# Mutating a nanobody against a Pseudomonas DUF7683 protein

The target was a DUF7683 domain-containing protein from Pseudomonas.

Target sequence: MKHVIEVFDRQTEDLLLTVDVPASRRKALRALMNWQQPDDEFDGHDLSSEQVKVLEDWTGKSLLGANNVVQLVCTE

Starting nanobody, numbered sequentially along its chain: QVQLQESGGGLVQAGSSLRLACAATGSTDNILFMGWYRQAPGKQRGMVAIIDRRGSAVYADSVKGRFTISRDNAKNTVYLQMNSLKPEDTATYYCHALDSTRPKGRRDIIKYWGQGTQVTVSS

Modelled complex:
């Protein structure tokens, strides 16, 4: 199972960027998301600015932006 | 749309095995995850096992080591091998599929449920 960060333009809804969350971070990701149920990780999640900032640190990618919507999804 | 059809439930004695199957039909190309949930009378529906298209699986703690989920992608079918059954495993077992589509913009996550198959484990 793989978690992916998807960044969208808020106005056009175009997908701007896709970044994988490193598999080594899976335990930390559960803590960051505060998932309470085993199956929460399979839903899509809109991310707060605070959560996105942590993900920028883990991935080395710029994700925040005034016109960005950032979503975490599970694929595969 | 996706339709899910369960089979393989029944009444068995404790310690016995059962194998559930669930076939998915319809628009199955975007099914990411398939799995099994169960609901006993008076309880909430809970996850039993979920499997991705590559065969990687997650299990509820209560079934680890006794239940095995598997998936045949060519048949769009998921199986649950249930060994060492206990009376506590008595429940309606629901097939579940999680579909993902992207018409435009953010990904839509769509959940499908079967009608359920009864598993009853007598002591």

Nothing was measured at the bench: all structures and all effects on binding were a model's predictions.

## CDR2 and the surface around target F42

The first mutant was D52N+L98F+K104N. Binder D52 had hydrogen-bonded to the backbone of target M1 and lain against target E76, while L98 rested on target F42 and K104 grazed target E13. Predicted affinity decreased, and the starting design remained the incumbent. The mutant had no reliable modelled placement, so its contacts could not explain the loss.

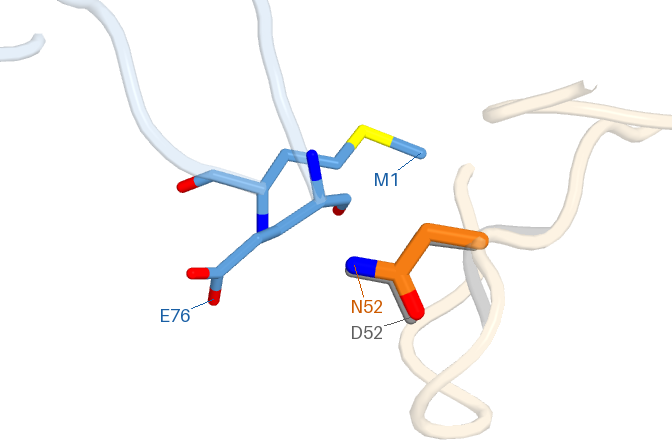
D52N laid onto the earlier pose near target M1 and E76, with the old side chain gray, the new one orange and target residues blue. Only one of the repeated predictions is pictured each time, with dashes for its possible hydrogen bonds; the description keeps to bonds found in a majority of the models.

I51V shortened a CDR2 residue that had no lasting contact with the target. The mutation was predicted to be advantageous, and this mutant became the incumbent. V51 made no lasting contact either, which suggested an indirect effect, perhaps on how the neighbouring binder residues I50 and D52 were presented.

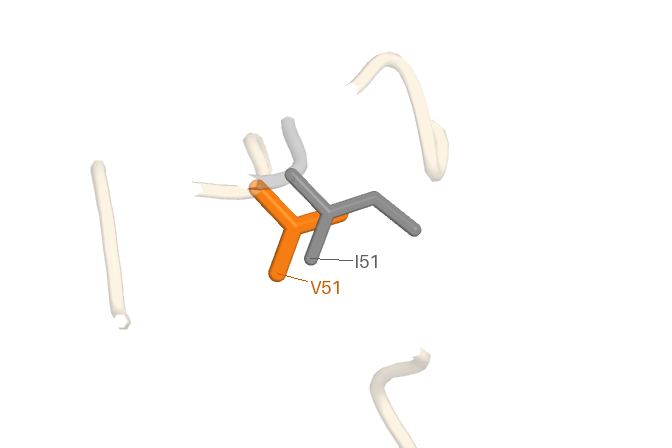
I51V, with no target residue near enough to be drawn.

In F33G+L98R+I109A, the mutation in CDR1 removed a ring that had packed against target M1, F42, C74 and T75. Binder L98 had also touched target F42, and I109 had brushed target D43 and G44. The combination was predicted to be damaging. The nanobody shifted, G33 scarcely reached target F42, and R98 kept its contact with that ring while forming salt bridges to target D39 and D43. The new ion pairs probably could not repay the lost aromatic packing.

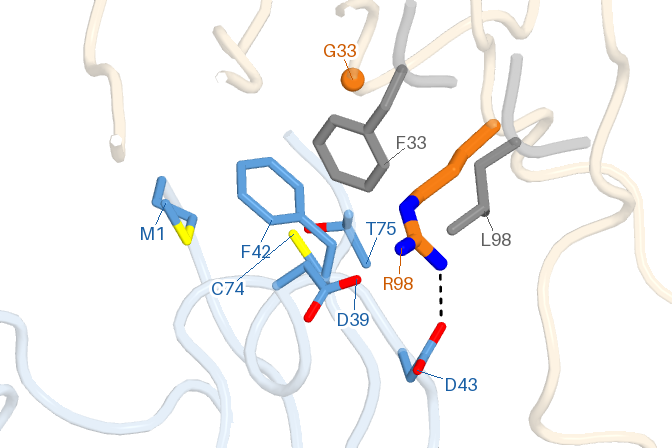
F33G+L98R with target M1, D39, F42, D43, C74 and T75.

S56D placed a carboxylate in CDR2 where serine had only skimmed target M1. Predicted affinity was essentially unchanged, and the incumbent was kept. D56 gained a hydrogen bond to the backbone of target M1, a benefit that the cost of stripping water from a charged group may have cancelled.

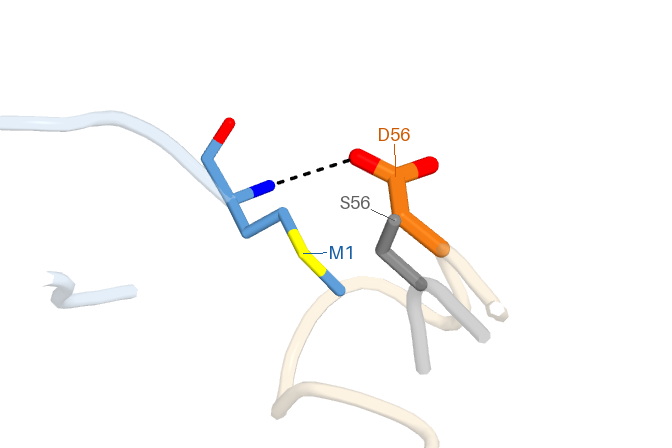
S56D beside target M1.

## The CDR3 arginines and target E6

D52G+K104L+R107G altered two loops. In the incumbent, D52 bonded to the backbone of target M1, and K104 bonded to that of target T12 while touching target E13. Binder R107 formed a salt bridge with target E6 and lay against target V73. Predicted affinity decreased sharply, and no dependable binding geometry emerged. Removing polar contacts in both loops was a plausible cause, as was the flexibility that glycine adds.

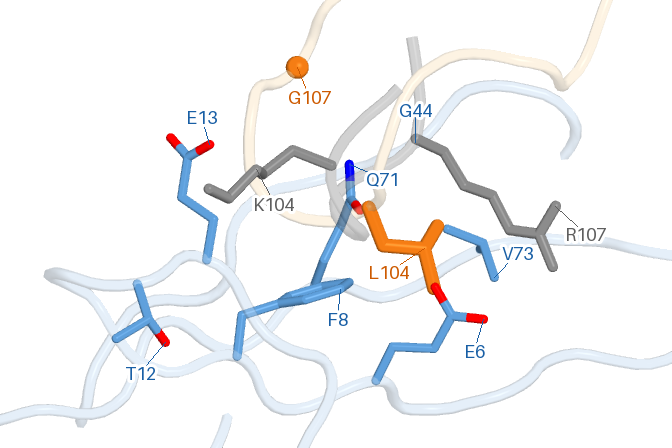
K104L+R107G laid onto the earlier pose, with target residues including E6, T12, E13 and V73.

S56L+R102H+I109W replaced R102, the other binder arginine paired with target E6. Binder S56 had lightly touched target M1, and I109 target D43 and G44. This mutant was predicted to be severely damaging, and its position on the target was uncertain. Histidine, being shorter and mostly neutral, would be a poor partner for glutamate, though either bulky mutation could have contributed.

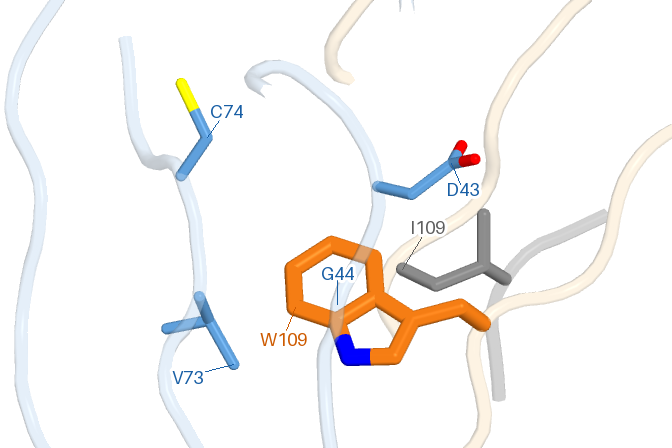
I109W with target D43, G44, V73 and C74.

F33L+A57V+R107K kept the broad chemical class of each side chain. Binder F33 had occupied the patch around target F42, A57 had grazed target M1, and R107 had contacted target E6 and V73. A large decrease in predicted affinity followed, with no trustworthy complex to inspect. Hydrophobicity and charge alone were apparently insufficient: leucine lacks a flat ring, and lysine cannot reproduce the forked hydrogen bonding of arginine.

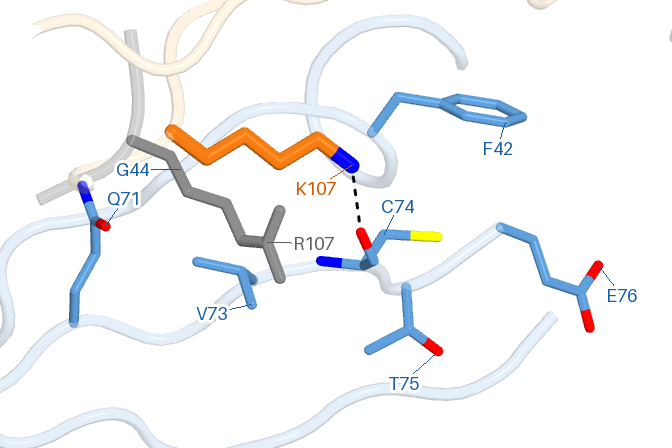
R107K with target residues including F42, Q71, V73 and C74.

Next came S56F+G105T+R107N. Binder S56 had made glancing contact with target M1, and G105 with target F8 and E13, whereas R107 held its salt bridge to target E6. The set was predicted to be highly damaging, and the model could not settle on a placement. Asparagine could not supply the salt bridge, and threonine might have strained a loop shaped around glycine, but neither effect was isolated.

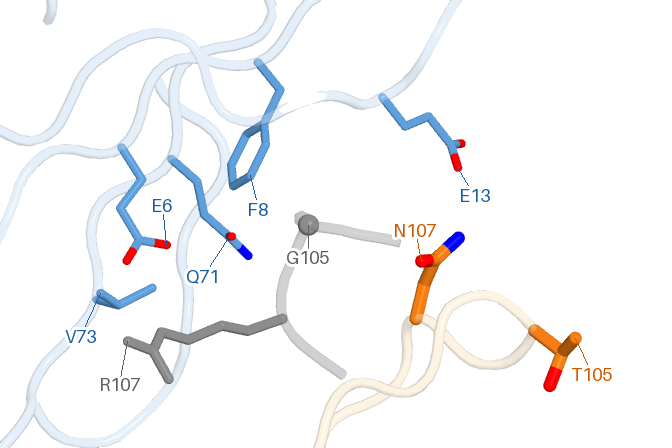
G105T+R107N laid onto the earlier pose near target E6, F8, E13, Q71 and V73.

## CDR2 and the target's chain ends

V58R exchanged a small hydrophobic residue, packed against target M1 and F42, for a long cation. Predicted affinity decreased greatly. No reliable pose showed why, but in this incumbent the arginine may have been hard to accommodate, whether through its size or its charge.

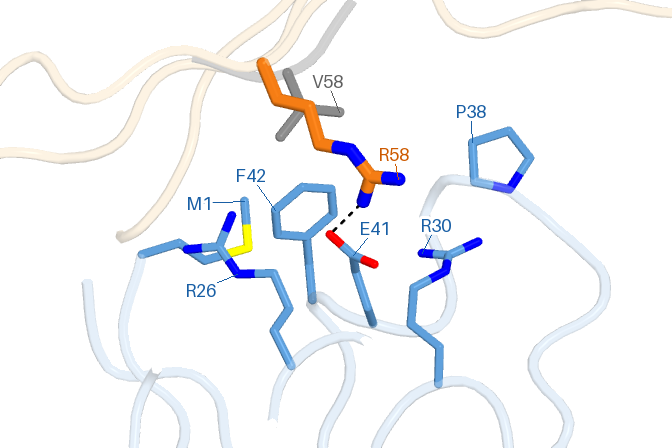
V58R with target M1, R26, R30, P38, E41 and F42.

I50W+R54L+S56F put large hydrophobic groups along CDR2. Binder I50 had sat against target F42, while R54 just reached target E76 and S56 target M1. The mutations were predicted to be strongly damaging and left the binding mode unresolved. Crowding of target F42 by tryptophan was one possibility, and a poor fit for the ring at binder position 56 was another.

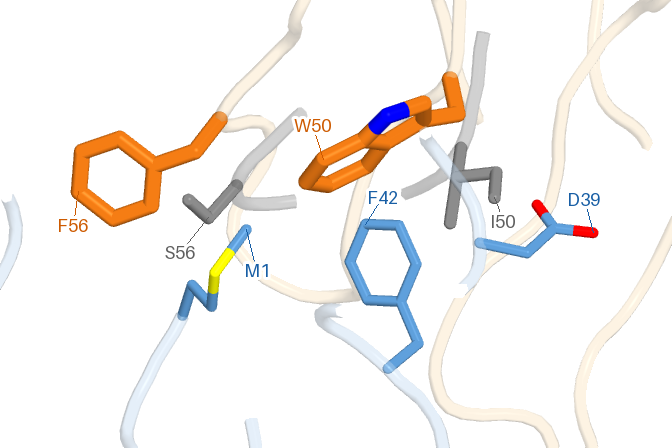
I50W+S56F with target M1, D39 and F42.

D52Y+R106L+R107L removed the bond from binder D52 to target M1 and the salt bridge from R107 to target E6. It also replaced R106, which had paired with target D46 and leaned on target F8 and Q71. There was a steep decrease in predicted affinity, and no convincing pose was found. Leucine could mimic an arginine's nonpolar stem but not its charged tip, which this acidic surface probably required.

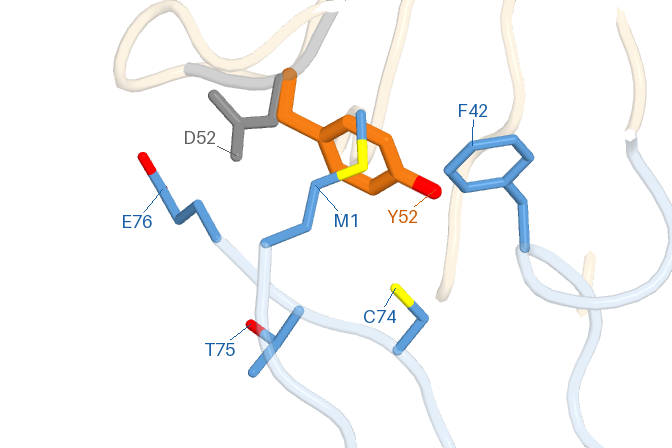
D52Y laid onto the earlier pose near target M1, F42, C74, T75 and E76.

The related D52Y+R102W+R107L spared binder R106, but replaced both partners of target E6 and again the aspartate bonded to target M1. It too was predicted to be very damaging, with no well-defined complex. Keeping R106 was therefore not enough, although the shared D52Y prevented assigning either loss to CDR3 alone.

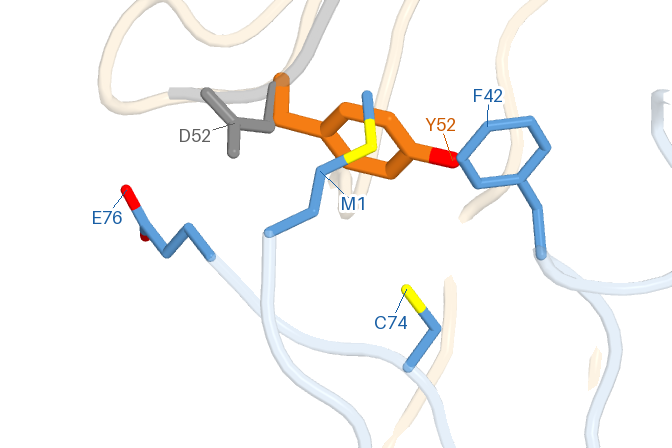
D52Y laid onto the earlier pose near target M1, F42, C74 and E76.

## Binder position 98 and the target's acidic loop

In R54L+A57I+L98Y, the outgoing R54 and A57 had only fleeting contact with target E76 and M1, respectively, and L98 lay on target F42. The mutations were predicted to be tolerated, with no clear gain, so the incumbent stayed. Y98 retained the packing and hydrogen-bonded to target D39, L54 rested on target E76, and I57 made no steady contact. Gains may have been balanced by losses, such as the contact between binder M47 and target D39.

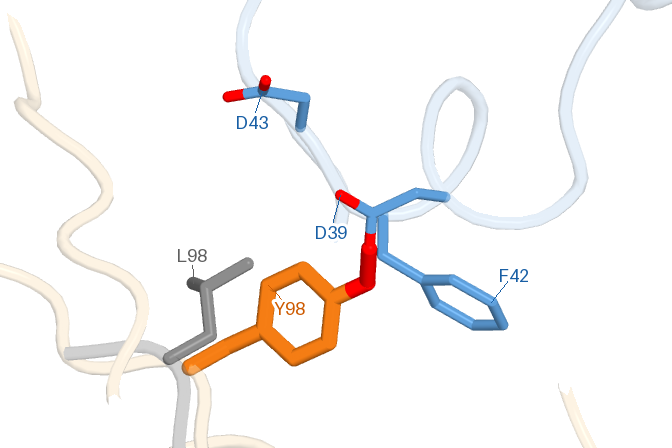
L98Y with target D39, F42 and D43.

S56D+L98Q+P103I revisited the serine near target M1 and the leucine on target F42, and replaced a proline with no regular target contact. Predicted affinity increased, and all three mutations joined I51V in the incumbent. D56 hydrogen-bonded to the backbone of target M1 and Q98 to that of target F42, while binder R53 gained a backbone-to-backbone bond with target E76. I103 stayed clear of the target. Since S56D alone had been neutral, the gain probably involved the glutamine's bond, a change in CDR3 shape, or the mutations acting together.

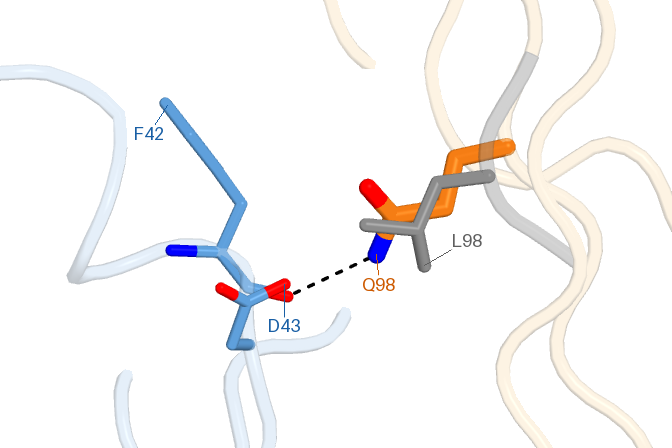
L98Q with target F42 and D43.

## The rim of the interface

R54S+V58S+D108Y was made in this incumbent, where R54 formed a salt bridge with target E76, V58 touched target M1 and F42, and D108 had no steady target partner. Predicted affinity held about level, and the mutant was not adopted. S54 lost target E76, S58 still touched target F42, and Y108 skimmed target E13. The salt bridge at binder position 54 thus appeared dispensable.

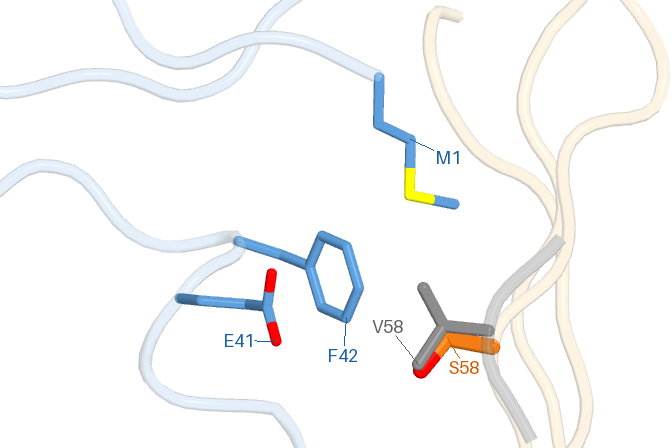
V58S with target M1, E41 and F42.

L32Y+R102L+R106I changed a CDR1 leucine lying on target T75 and the arginines paired with target E6 and D46. This was predicted to be damaging. Y32 spread over target T75 and E76 and L102 packed against target F8, but I106 hardly reached target F8 and Q71. The added packing seemed a poor exchange for the salt bridges.

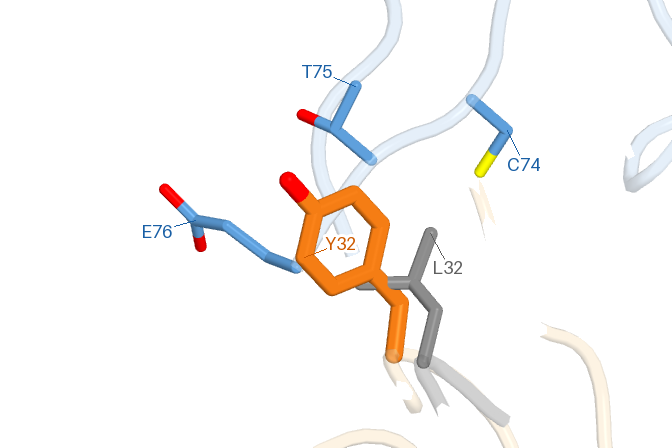
L32Y with target C74, T75 and E76.

R54G+V58R+D99S replaced the arginine paired with target E76, the valine on target M1 and F42, and an aspartate without lasting target contact. The combination was predicted to be advantageous and became the incumbent. R58 kept the valine's packing partners and formed a salt bridge with target E41, despite lying against the like-charged target R26. Neither G54 nor S99 engaged the target, and binder R53 lost its backbone bond to target E76.

V58R alone had been predicted to be severely damaging in an earlier incumbent, so its effect evidently depended on context. Losing R54 and having gained D56 may have let CDR2 accept another positive charge, but the contacts did not establish this.

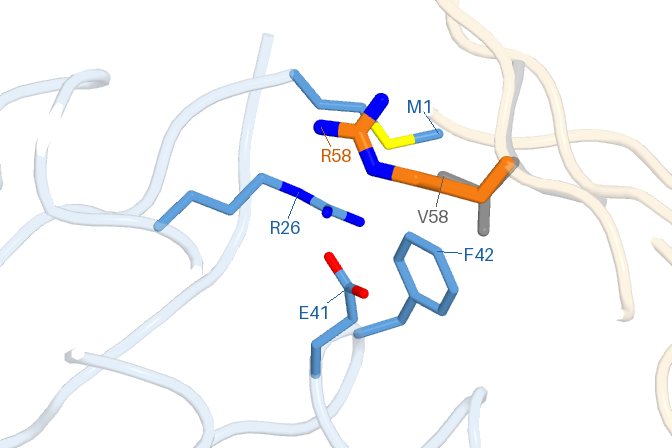
V58R with target M1, R26, E41 and F42.

## The whole interface

The best design carried I51V+R54G+S56D+V58R+L98Q+D99S+P103I, and its predicted affinity was far above that of the starting nanobody.

Final sequence: QVQLQESGGGLVQAGSSLRLACAATGSTDNILFMGWYRQAPGKQRGMVAIVDRGGDARYADSVKGRFTISRDNAKNTVYLQMNSLKPEDTATYYCHAQSSTRIKGRRDIIKYWGQGTQVTVSS

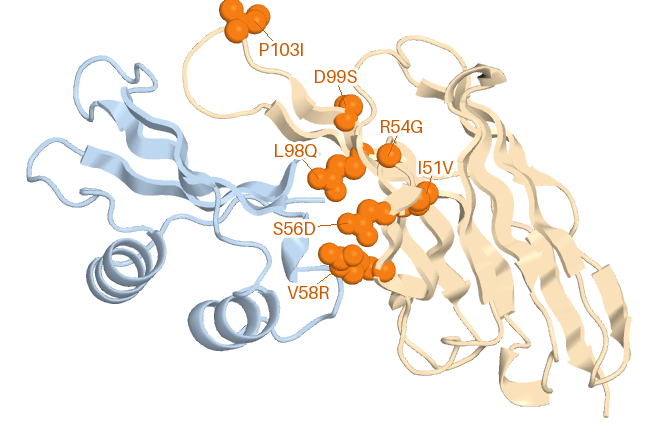
The final complex, with the target pale blue, the binder pale orange and side chains that differ from the start as orange spheres.

The predictions favored a positively charged CDR3 facing the target's acids: binder R102 and R107 at target E6, R106 at target D46, K104 at target D14 and K111 at target D43. Around target F42, they favored retaining the binder's aromatic F33 and aliphatic I50. Framework Y37 and M47, which were never varied, covered target D39. Polar side chains able to bond to exposed backbone also suited the site, with binder D52 and D56 at target M1 and Q98 at target F42.

Binder position 54 needed no charge, valine was preferred to isoleucine at 51, and arginine at 58 was favored only in company with other mutations. The predictions argued against replacing the CDR3 arginines or D52, shrinking F33, and placing bulky hydrophobic groups at binder positions 50 and 56, although each of these cautions rested on mutants carrying several mutations.